A tryptophan on a β-strand marks this site on the YCII-related domain-containing protein from Actinomycetes. It lies near a run of glycines, beside a helix bearing both hydrophobic and charged side chains. The binder is a nanobody (VHH), numbered sequentially along its chain, as is the target.

Target sequence: MQYLVSVIDELTGSATPAEMAAINAFNDRIRAEGHWVFAGGLAAPSTATVVDGRDGEPILTDGPFLESKEFLAGFWIIEAPDLDVAIRLAAEGSKHCNRRVEVRPFLVG

Starting nanobody: QVQLVETGGGLVQPGGSLRLSCTASGFPLIFNIITWYRQAPGKQRELVAVIEVLTGDTNYTDSVRGRFTISRDNTKNMVYLQMNSLKPEDTAVYYCNVFFQGSWGQGTQVTVSS

Folding the sequences together gives this model.
């Protein structure tokens, strides 16, 4: 089963060099263990554009769709046999990022 | 999955200089954080330098601060590591990587020896 593990941040400030190294090492390990599907860091919310194409010409609005102190800074998509394993991996990711993470299962098709 | 290509390594005498290059094909570096690492024989891979490509903001490990400079050229989709005042302890394979999602490439060998 696949899970989205979202990294939650309050500042656009980057991870420290030590945190970056720990995250890279964690990513190498979960790739080797077969838990990796995809991961990405996201640029600051100020780079976002909201696109609304529901009615005729698309409407474009600069900034994130939600003005909030907290925002999505990055994410993993992981493969795990169950939620207990997914939470254990997410807890390791949270420690290495020095940030809170949210675990959400993908819809099962 | 995301992998960068390193070039520019070689043999150099102590006190010499080298410039390493890091490039991607198929995606722009501009919204990414690019890291340089090095791994000496029998040692763990260690982070050396970081650049937030969009802003140009940089950071360095203490052992290279003032000697190494990370920079970018967004028109060429390139990131560079300029290494000056090289010492024998800088001998290692050097890797660049996209922070968070990148995979390790082959790296480029830097050897500092008389």
């Amino acid at each position: 089963m696949q899970y989205l593990v979202s990294v939650i941040d309050e500042l656009t400030g980057s991870a420290t060099p030590a945190e970056m190294a720990a995250i890279n090492a964690f990513n190498d390990r979960i790739r080797a263990e077969g838990h990796w599907v995809f991961a990405g860091g996201l640029a600051a919310p100020s780079t976002a554009t909201v696109v609304d194409g529901r009615d005729g010409e698309p409407i474009l609005t600069d900034g994130p769709f939600l003005e909030s102190k907290e925002f999505l800074a990055g994410f993993w998509i992981i493969e795990a046999p169950d939620l207990d394993v997914a939470i254990r991996l997410a807890a390791e990711g949270s420690k290495h990022c020095n940030r809170r993470v949210e675990v959400r299962p993908f819809l099962v098709g | 999955q995301v992998q960068l290509v390193e070039t520019g390594g070689g043999l150099v005498q102590p006190g010499g200089s080298l410039r390493l290059s890091c490039t991607a094909s198929g995606f722009p570096l501009i919204f990414n954080i690019i890291t340089w690492y090095r791994q000496a024989p029998g040692k763990q891979r260690e982070l050396v330098a970081v650049i937030e490509v969009l802003t140009g903001d940089t950071n360095y490990t203490d052992s290279v601060r003032g000697r190494f400079t990370i920079s970018r050229d967004n028109t060429k989709n390139m990131v560079y590591l300029q290494m000056n005042s090289l010492k024998p302890e800088d001998t290692a394979v050097y890797y660049c990587n996209v922070f968070f999602q990148g995979s390790w490439g082959q790296g480029t060998q830097v050897t500092v020896s008389s």

All structures and binding effects described here are computed, and none is measured.

At the start, the binder's CDR3 places F100 among target V7, I23, G40, G41, F75 and that tryptophan, W76. Binder I33, V50 and F99 gather around target M20, while L47 and N59 meet P17. From the framework, Y37 hydrogen-bonds to target N24, and R45 and W104 engage D28. Each step is compared with the incumbent, the best design up to that point.

## Step 1: F100W

With F100W, predicted affinity rises. The tryptophan keeps the phenylalanine's partners, extends to target A39 and G74, and adds a backbone hydrogen bond to N24 alongside the one to N27. Glycines leave room above a strand, and the larger ring probably fills it better. Although binder Y37 loses its bond to N24 and W104 lets go of D28, this variant becomes the incumbent.

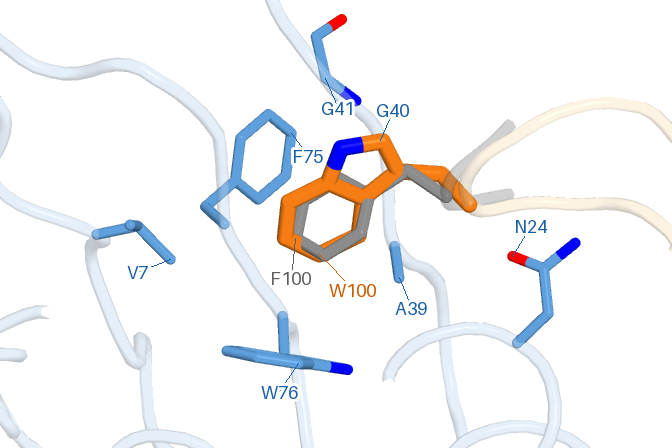
F100W near target V7, N24, A39, G40, G41, F75 and W76, with the old side chain gray, the new one orange and target residues blue. In every panel, a dashed line is a polar contact in that particular model; only those that persist from model to model count as bonds in the text.

## Step 2: V98I

V98I leaves predicted affinity about level. This CDR3 residue hydrogen-bonds to target N24 through its backbone both before and after, so the extra carbon seems to have little to contribute. The incumbent keeps valine.

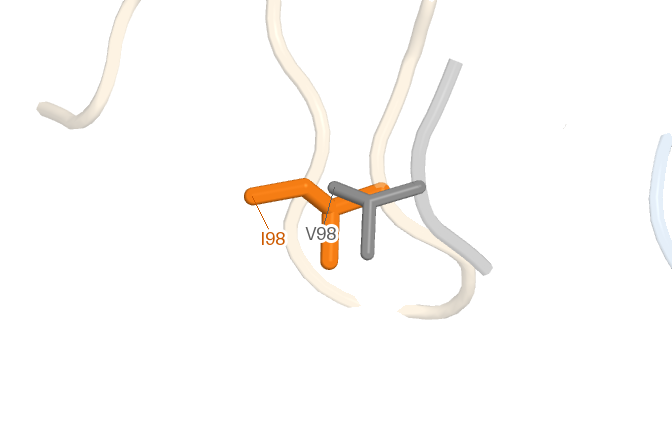
V98I, with no target residue close enough to be drawn.

## Step 3: T35I + N59I + F99W

The combination T35I + N59I + F99W is computed to be favorable. In CDR3, W99 retains the phenylalanine's contacts with target A15, M20 and I23 and adds a hydrogen bond to the M20 backbone, something an indole NH can supply and a phenyl ring cannot. In CDR2, I59 rests against target P17, where the incumbent's asparagine has no stable contact. CDR1 position 35 only grazes M20 with either residue.

Elsewhere, binder W104 regains target D28 and I33 leaves M20. The gain cannot be assigned to one substitution, and all three carry forward.

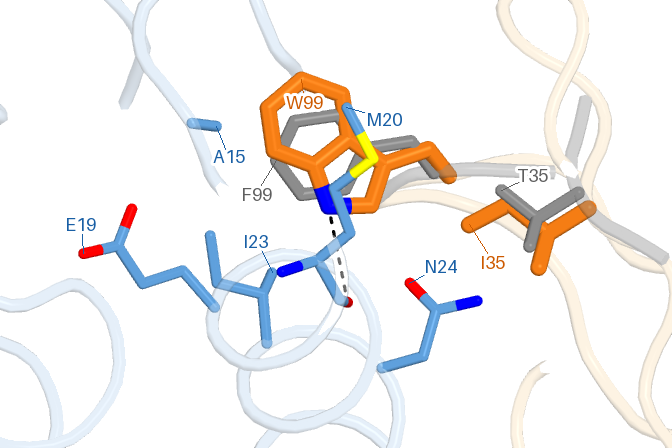
F99W and T35I with target A15, E19, M20, I23 and N24.

## Step 4: G102V

Predicted affinity rises with G102V. The CDR3 glycine offers only a backbone hydrogen bond to target R31, whereas valine nestles against N27, R31 and W36. That bond disappears, as do the backbone bonds from binder V98 to N24 and Q101 to R31, but the newly covered surface apparently outweighs them. V102 joins the incumbent.

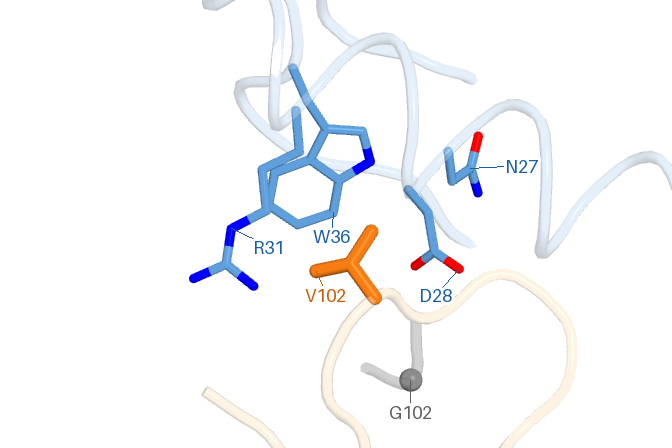
G102V with target N27, D28, R31 and W36.

## Step 5: V98I

Tried on the updated incumbent, V98I again makes no appreciable difference to predicted affinity. Valine and isoleucine both merely brush target N24, and the substitution is not retained.

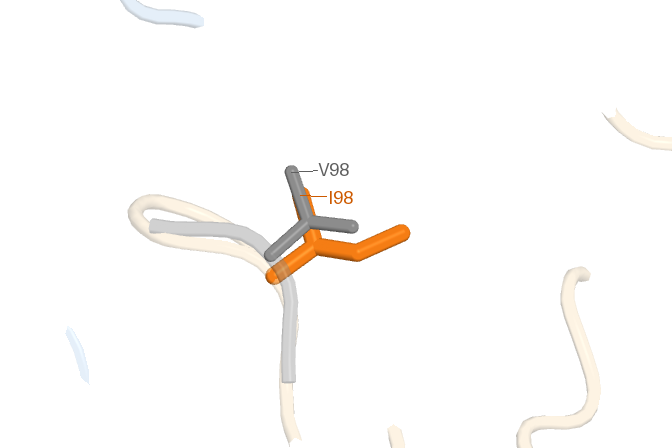
V98I, shown without target residues because none lies near enough.

## Step 6: N97Q + V98I + S103D

Together, these CDR3 substitutions, N97Q + V98I + S103D, are computed to be favorable. Serine 103 has no lasting partner, while its replacement forms a salt bridge with target R31. I98 makes a backbone hydrogen bond to target N24, and position 97 stays at the fringe of that asparagine. Another backbone bond to N24 shifts from binder W100 to Q101.

The charge pair is an appealing explanation, but this step does not separate it from the other changes. The whole set enters the incumbent.

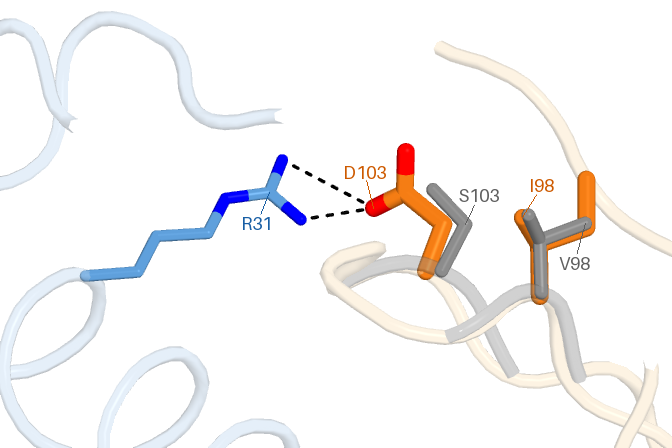
V98I and S103D with target R31.

## Step 7: W99F + V102D + D103Y

Predicted affinity falls sharply with W99F + V102D + D103Y. F99 gives up target A15 and the hydrogen bond to the M20 backbone. D102 takes over the R31 salt bridge that Y103 cannot make, but loses valine's contacts with N27 and W36 and brings a negative charge close to target D28. Binder Y37 and L47 also lose some contact with the helix. Lost packing and repulsion may both contribute, and the incumbent stands.

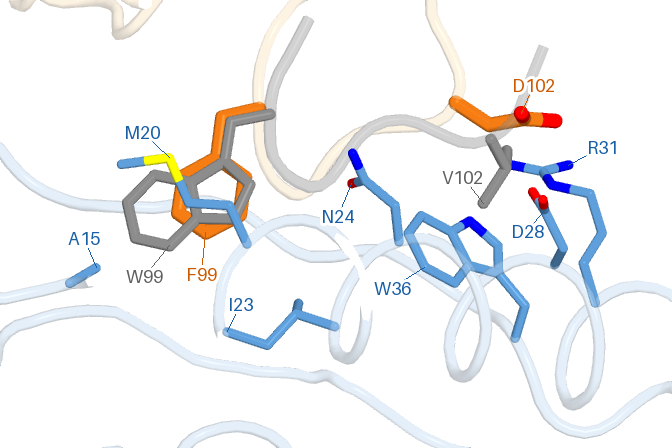
W99F and V102D with target A15, M20, I23, N24, D28, R31 and W36.

## Step 8: V50F + W100D + V102Q

V50F + W100D + V102Q is computed to be strongly unfavorable. The variant has no reliable modelled placement, so its contacts are unknown. It enlarges the CDR2 valine beside target M20, puts a charge where W100 fills a largely nonpolar surface, and makes the residue facing W36 polar. Any of these could do harm, and none is kept.

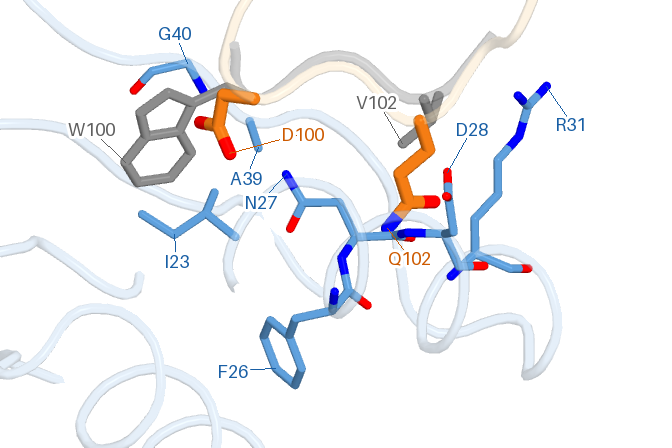
W100D and V102Q, laid onto the earlier design's pose, with target I23, F26, N27, D28, R31, A39 and G40.

## Step 9: I59Y

I59Y brings a large fall in predicted affinity. Tyrosine still lies against target P17, as isoleucine does, and binder I33 regains M20. However, binder Y37 loses its packing against N24, and L47 parts from A21. The bulkier ring may nudge the framework away from the helix, though the contacts do not clearly account for so large a loss. I59 stays.

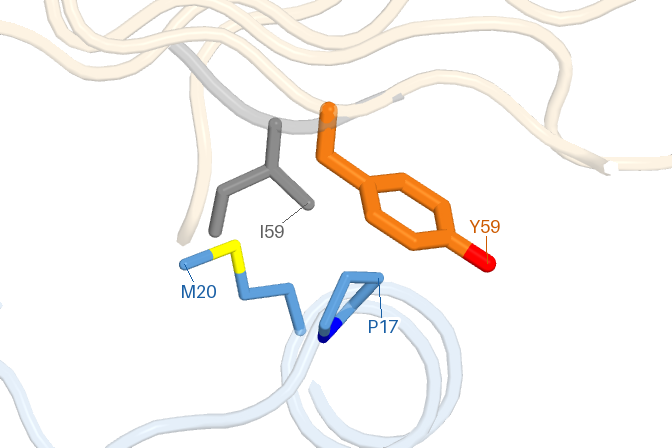
I59Y with target P17 and M20.

## Step 10: I35L

Predicted affinity falls steeply with I35L. Isoleucine only skims target M20 and N24, while leucine presses on M20, and binder I33 and Q97 gain contacts too. Yet neighboring Y37 loses both A21 and N24, including its hydrogen bond. Moving the side chain's branch point may disturb how this face of the nanobody seats, so more direct contact need not mean a better fit. The incumbent keeps I35.

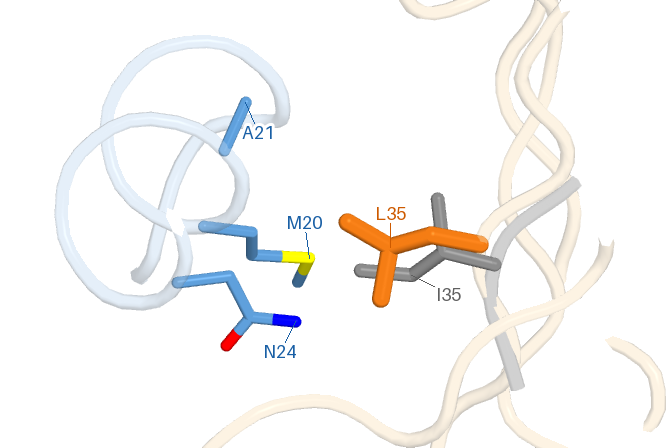
I35L with target M20, A21 and N24.

## Step 11: V102Y

The substitution V102Y is computed to be highly unfavorable. Tyrosine keeps valine's partners, reaches target D28 and hydrogen-bonds to R31. Meanwhile, binder D103 loses its R31 salt bridge, Y37 its packing against N24, and L47 its contact with A21. The ring is probably too large to fit without shifting the surrounding interface, and valine remains.

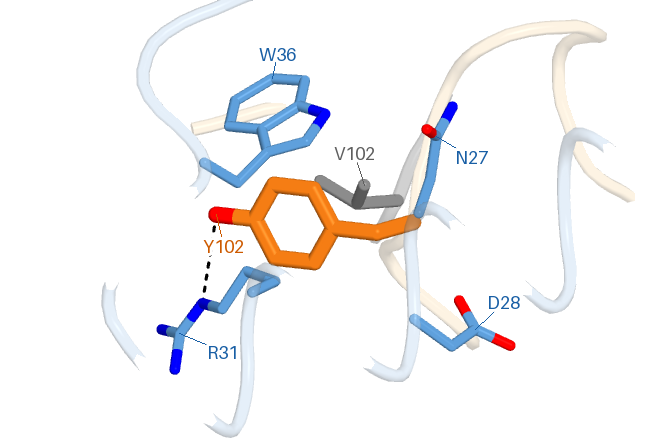
V102Y with target N27, D28, R31 and W36.

## Step 12: W100F

Reverting with W100F makes predicted affinity fall a long way. Phenylalanine holds on to target I23, A39, G40, G41 and W76 but no longer reaches V7, G74 or F75, and binder I98 loses its backbone bond to N24. This agrees with step 1 and suggests that the full span of the indole matters. W100 is retained.

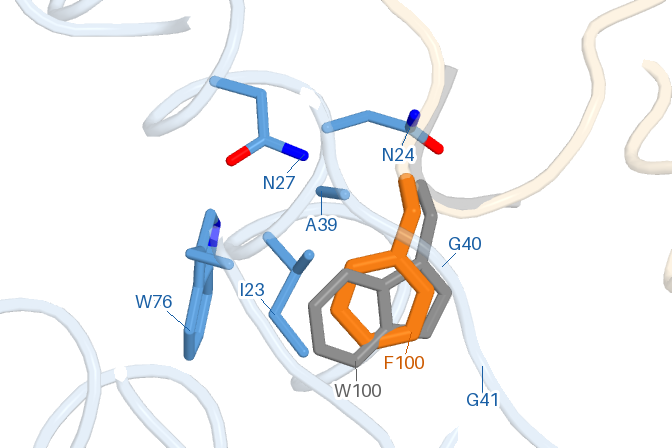
W100F with target I23, N24, N27, A39, G40, G41 and W76.

## Step 13: V50W + Q101D + V102F

For V50W + Q101D + V102F, predicted affinity falls heavily. No trustworthy binding arrangement emerges. Large rings replace the valines that meet target M20 and W36, and an acid replaces the glutamine whose backbone bonds to N24. Crowding would fit the result for V102Y, but the individual effects are unresolved and the variant is dropped.

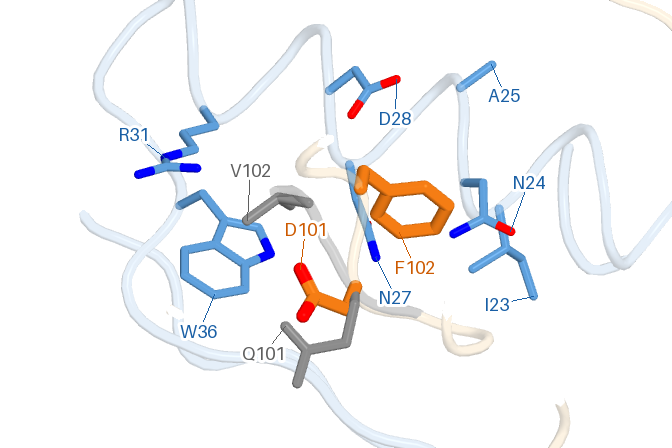
V102F and Q101D, laid onto the earlier design's pose, with target I23, N24, A25, N27, D28, R31 and W36.

## Step 14: W100Q

On its own, W100Q is computed to be very unfavorable. The complex cannot be modelled with confidence. A flexible, polar glutamine is presumably a poor substitute for the flat ring that covers the target's glycines and adjoining hydrophobic residues. The incumbent is unchanged.

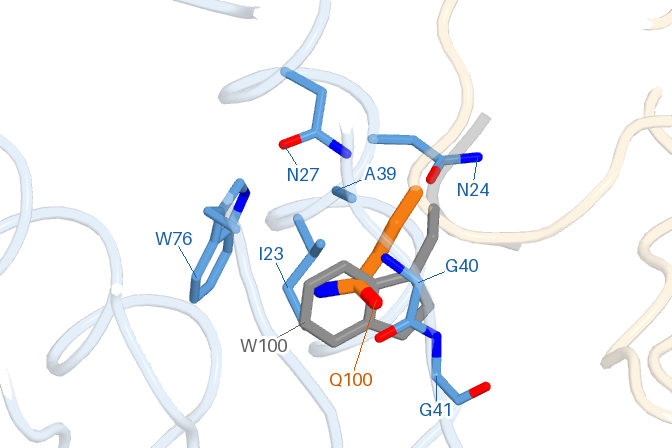
W100Q with target I23, N24, N27, A39, G40, G41 and W76.

## Step 15: W99A

W99A produces a major fall in predicted affinity. The binder's position becomes uncertain, leaving no new contacts to read. Alanine removes the ring that spans target A15, M20 and I23, along with the indole's hydrogen-bond donor, which suggests that W99 is a second anchor. It stays in place.

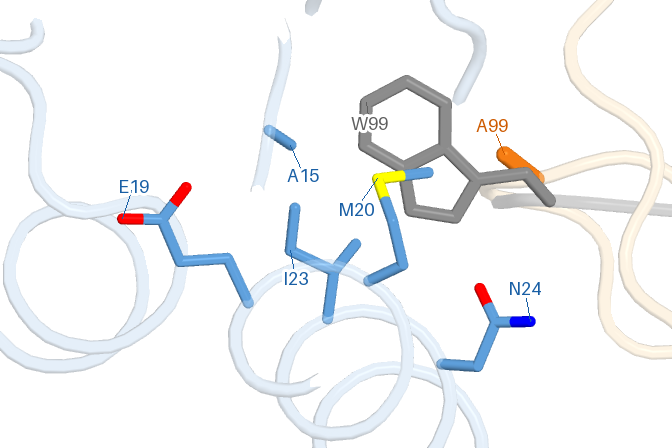
W99A with target A15, E19, M20, I23 and N24.

## Step 16: D103Y

With D103Y alone, predicted affinity holds roughly steady. The salt bridge to target R31 vanishes and tyrosine only brushes W36, while binder V102 gains a backbone hydrogen bond to R31. The charge pair therefore seems replaceable, which cautions against crediting it for step 6 and points to positions 99 and 102 for the loss in step 7. The incumbent retains D103.

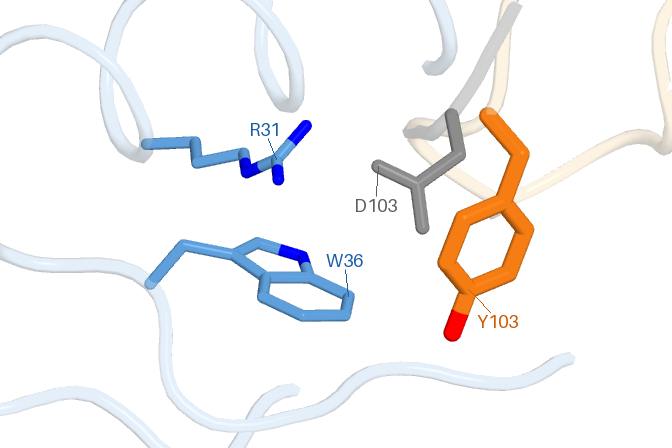
D103Y with target R31 and W36.

## Step 17: I59L

I59L is computed to be about neutral. Leucine gives up target P17 and makes only glancing contact with A15 and M20. Touching the proline thus appears dispensable, and the trouble with tyrosine more likely lies in its size or shape. Isoleucine is kept.

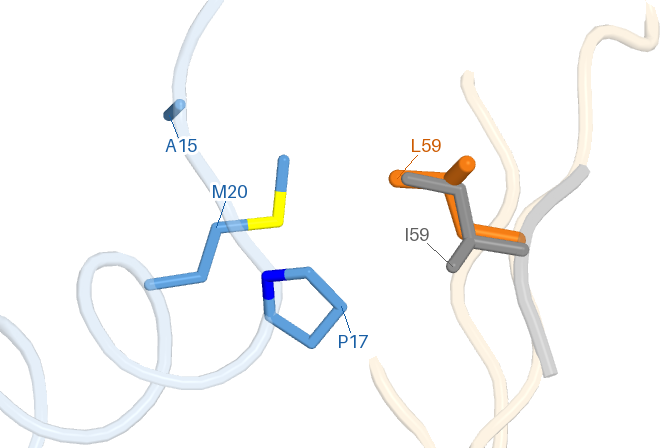
I59L with target A15, P17 and M20.

## Step 18: W100H

Predicted affinity falls substantially with W100H. There is no dependable model of the bound variant. Histidine is aromatic, but smaller and more polar than tryptophan, and probably cannot cover the surface running from target I23 across the strands. The incumbent stands.

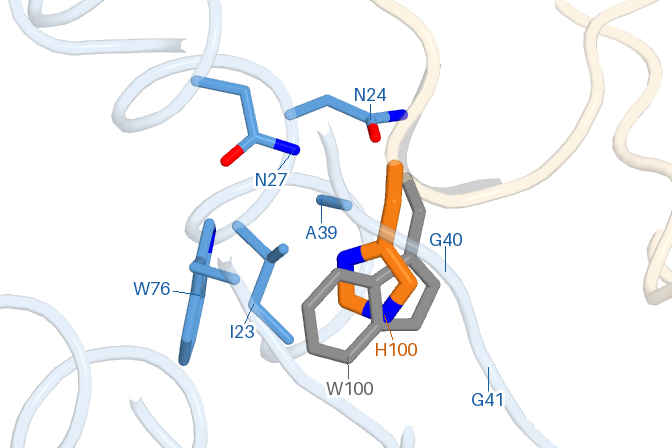
W100H with target I23, N24, N27, A39, G40, G41 and W76.

## The resulting design

The best design overall comes from step 6 and carries T35I + N59I + N97Q + V98I + F99W + F100W + G102V + S103D. Its interface is confidently modelled, and its predicted affinity is far above that of the starting nanobody.

Final nanobody: QVQLVETGGGLVQPGGSLRLSCTASGFPLIFNIIIWYRQAPGKQRELVAVIEVLTGDTIYTDSVRGRFTISRDNTKNMVYLQMNSLKPEDTAVYYCQIWWQVDWGQGTQVTVSS

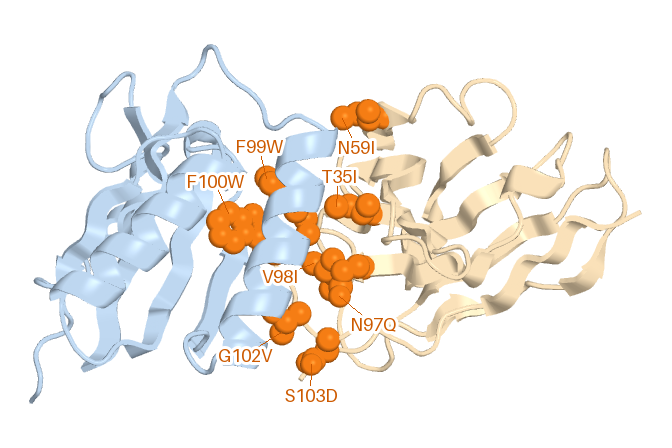
The whole final complex, with the target pale blue, the binder pale orange and side chains that differ from the start as orange spheres.

## What this target wants

The predictions favor a CDR3 built on adjacent tryptophans. Binder W100 covers target V7, I23, A39 to G41 and G74 to W76, and the smaller or more polar residues tried there all fare much worse. W99 covers target A15, M20 and I23 and hydrogen-bonds to the M20 backbone. Position 102 suits a compact hydrophobic residue such as valine against target N27, R31 and W36.

Around that core, the predictions favor isoleucine over leucine at binder 35, and either of the two at 59. Binder Y37 and L47 are best kept seated on the target helix, since several large predicted losses coincide with their contacts loosening, and the favored design also holds target D28 with R45 and W104. Position 98 accepts valine or isoleucine, and 103 accepts aspartate or tyrosine.

The changes to avoid, by these predictions, are shrinking either tryptophan and placing tyrosine at 59 or 102. An acid at 102, near target D28, and large rings at 50 are also suspect, though they appear only in combinations.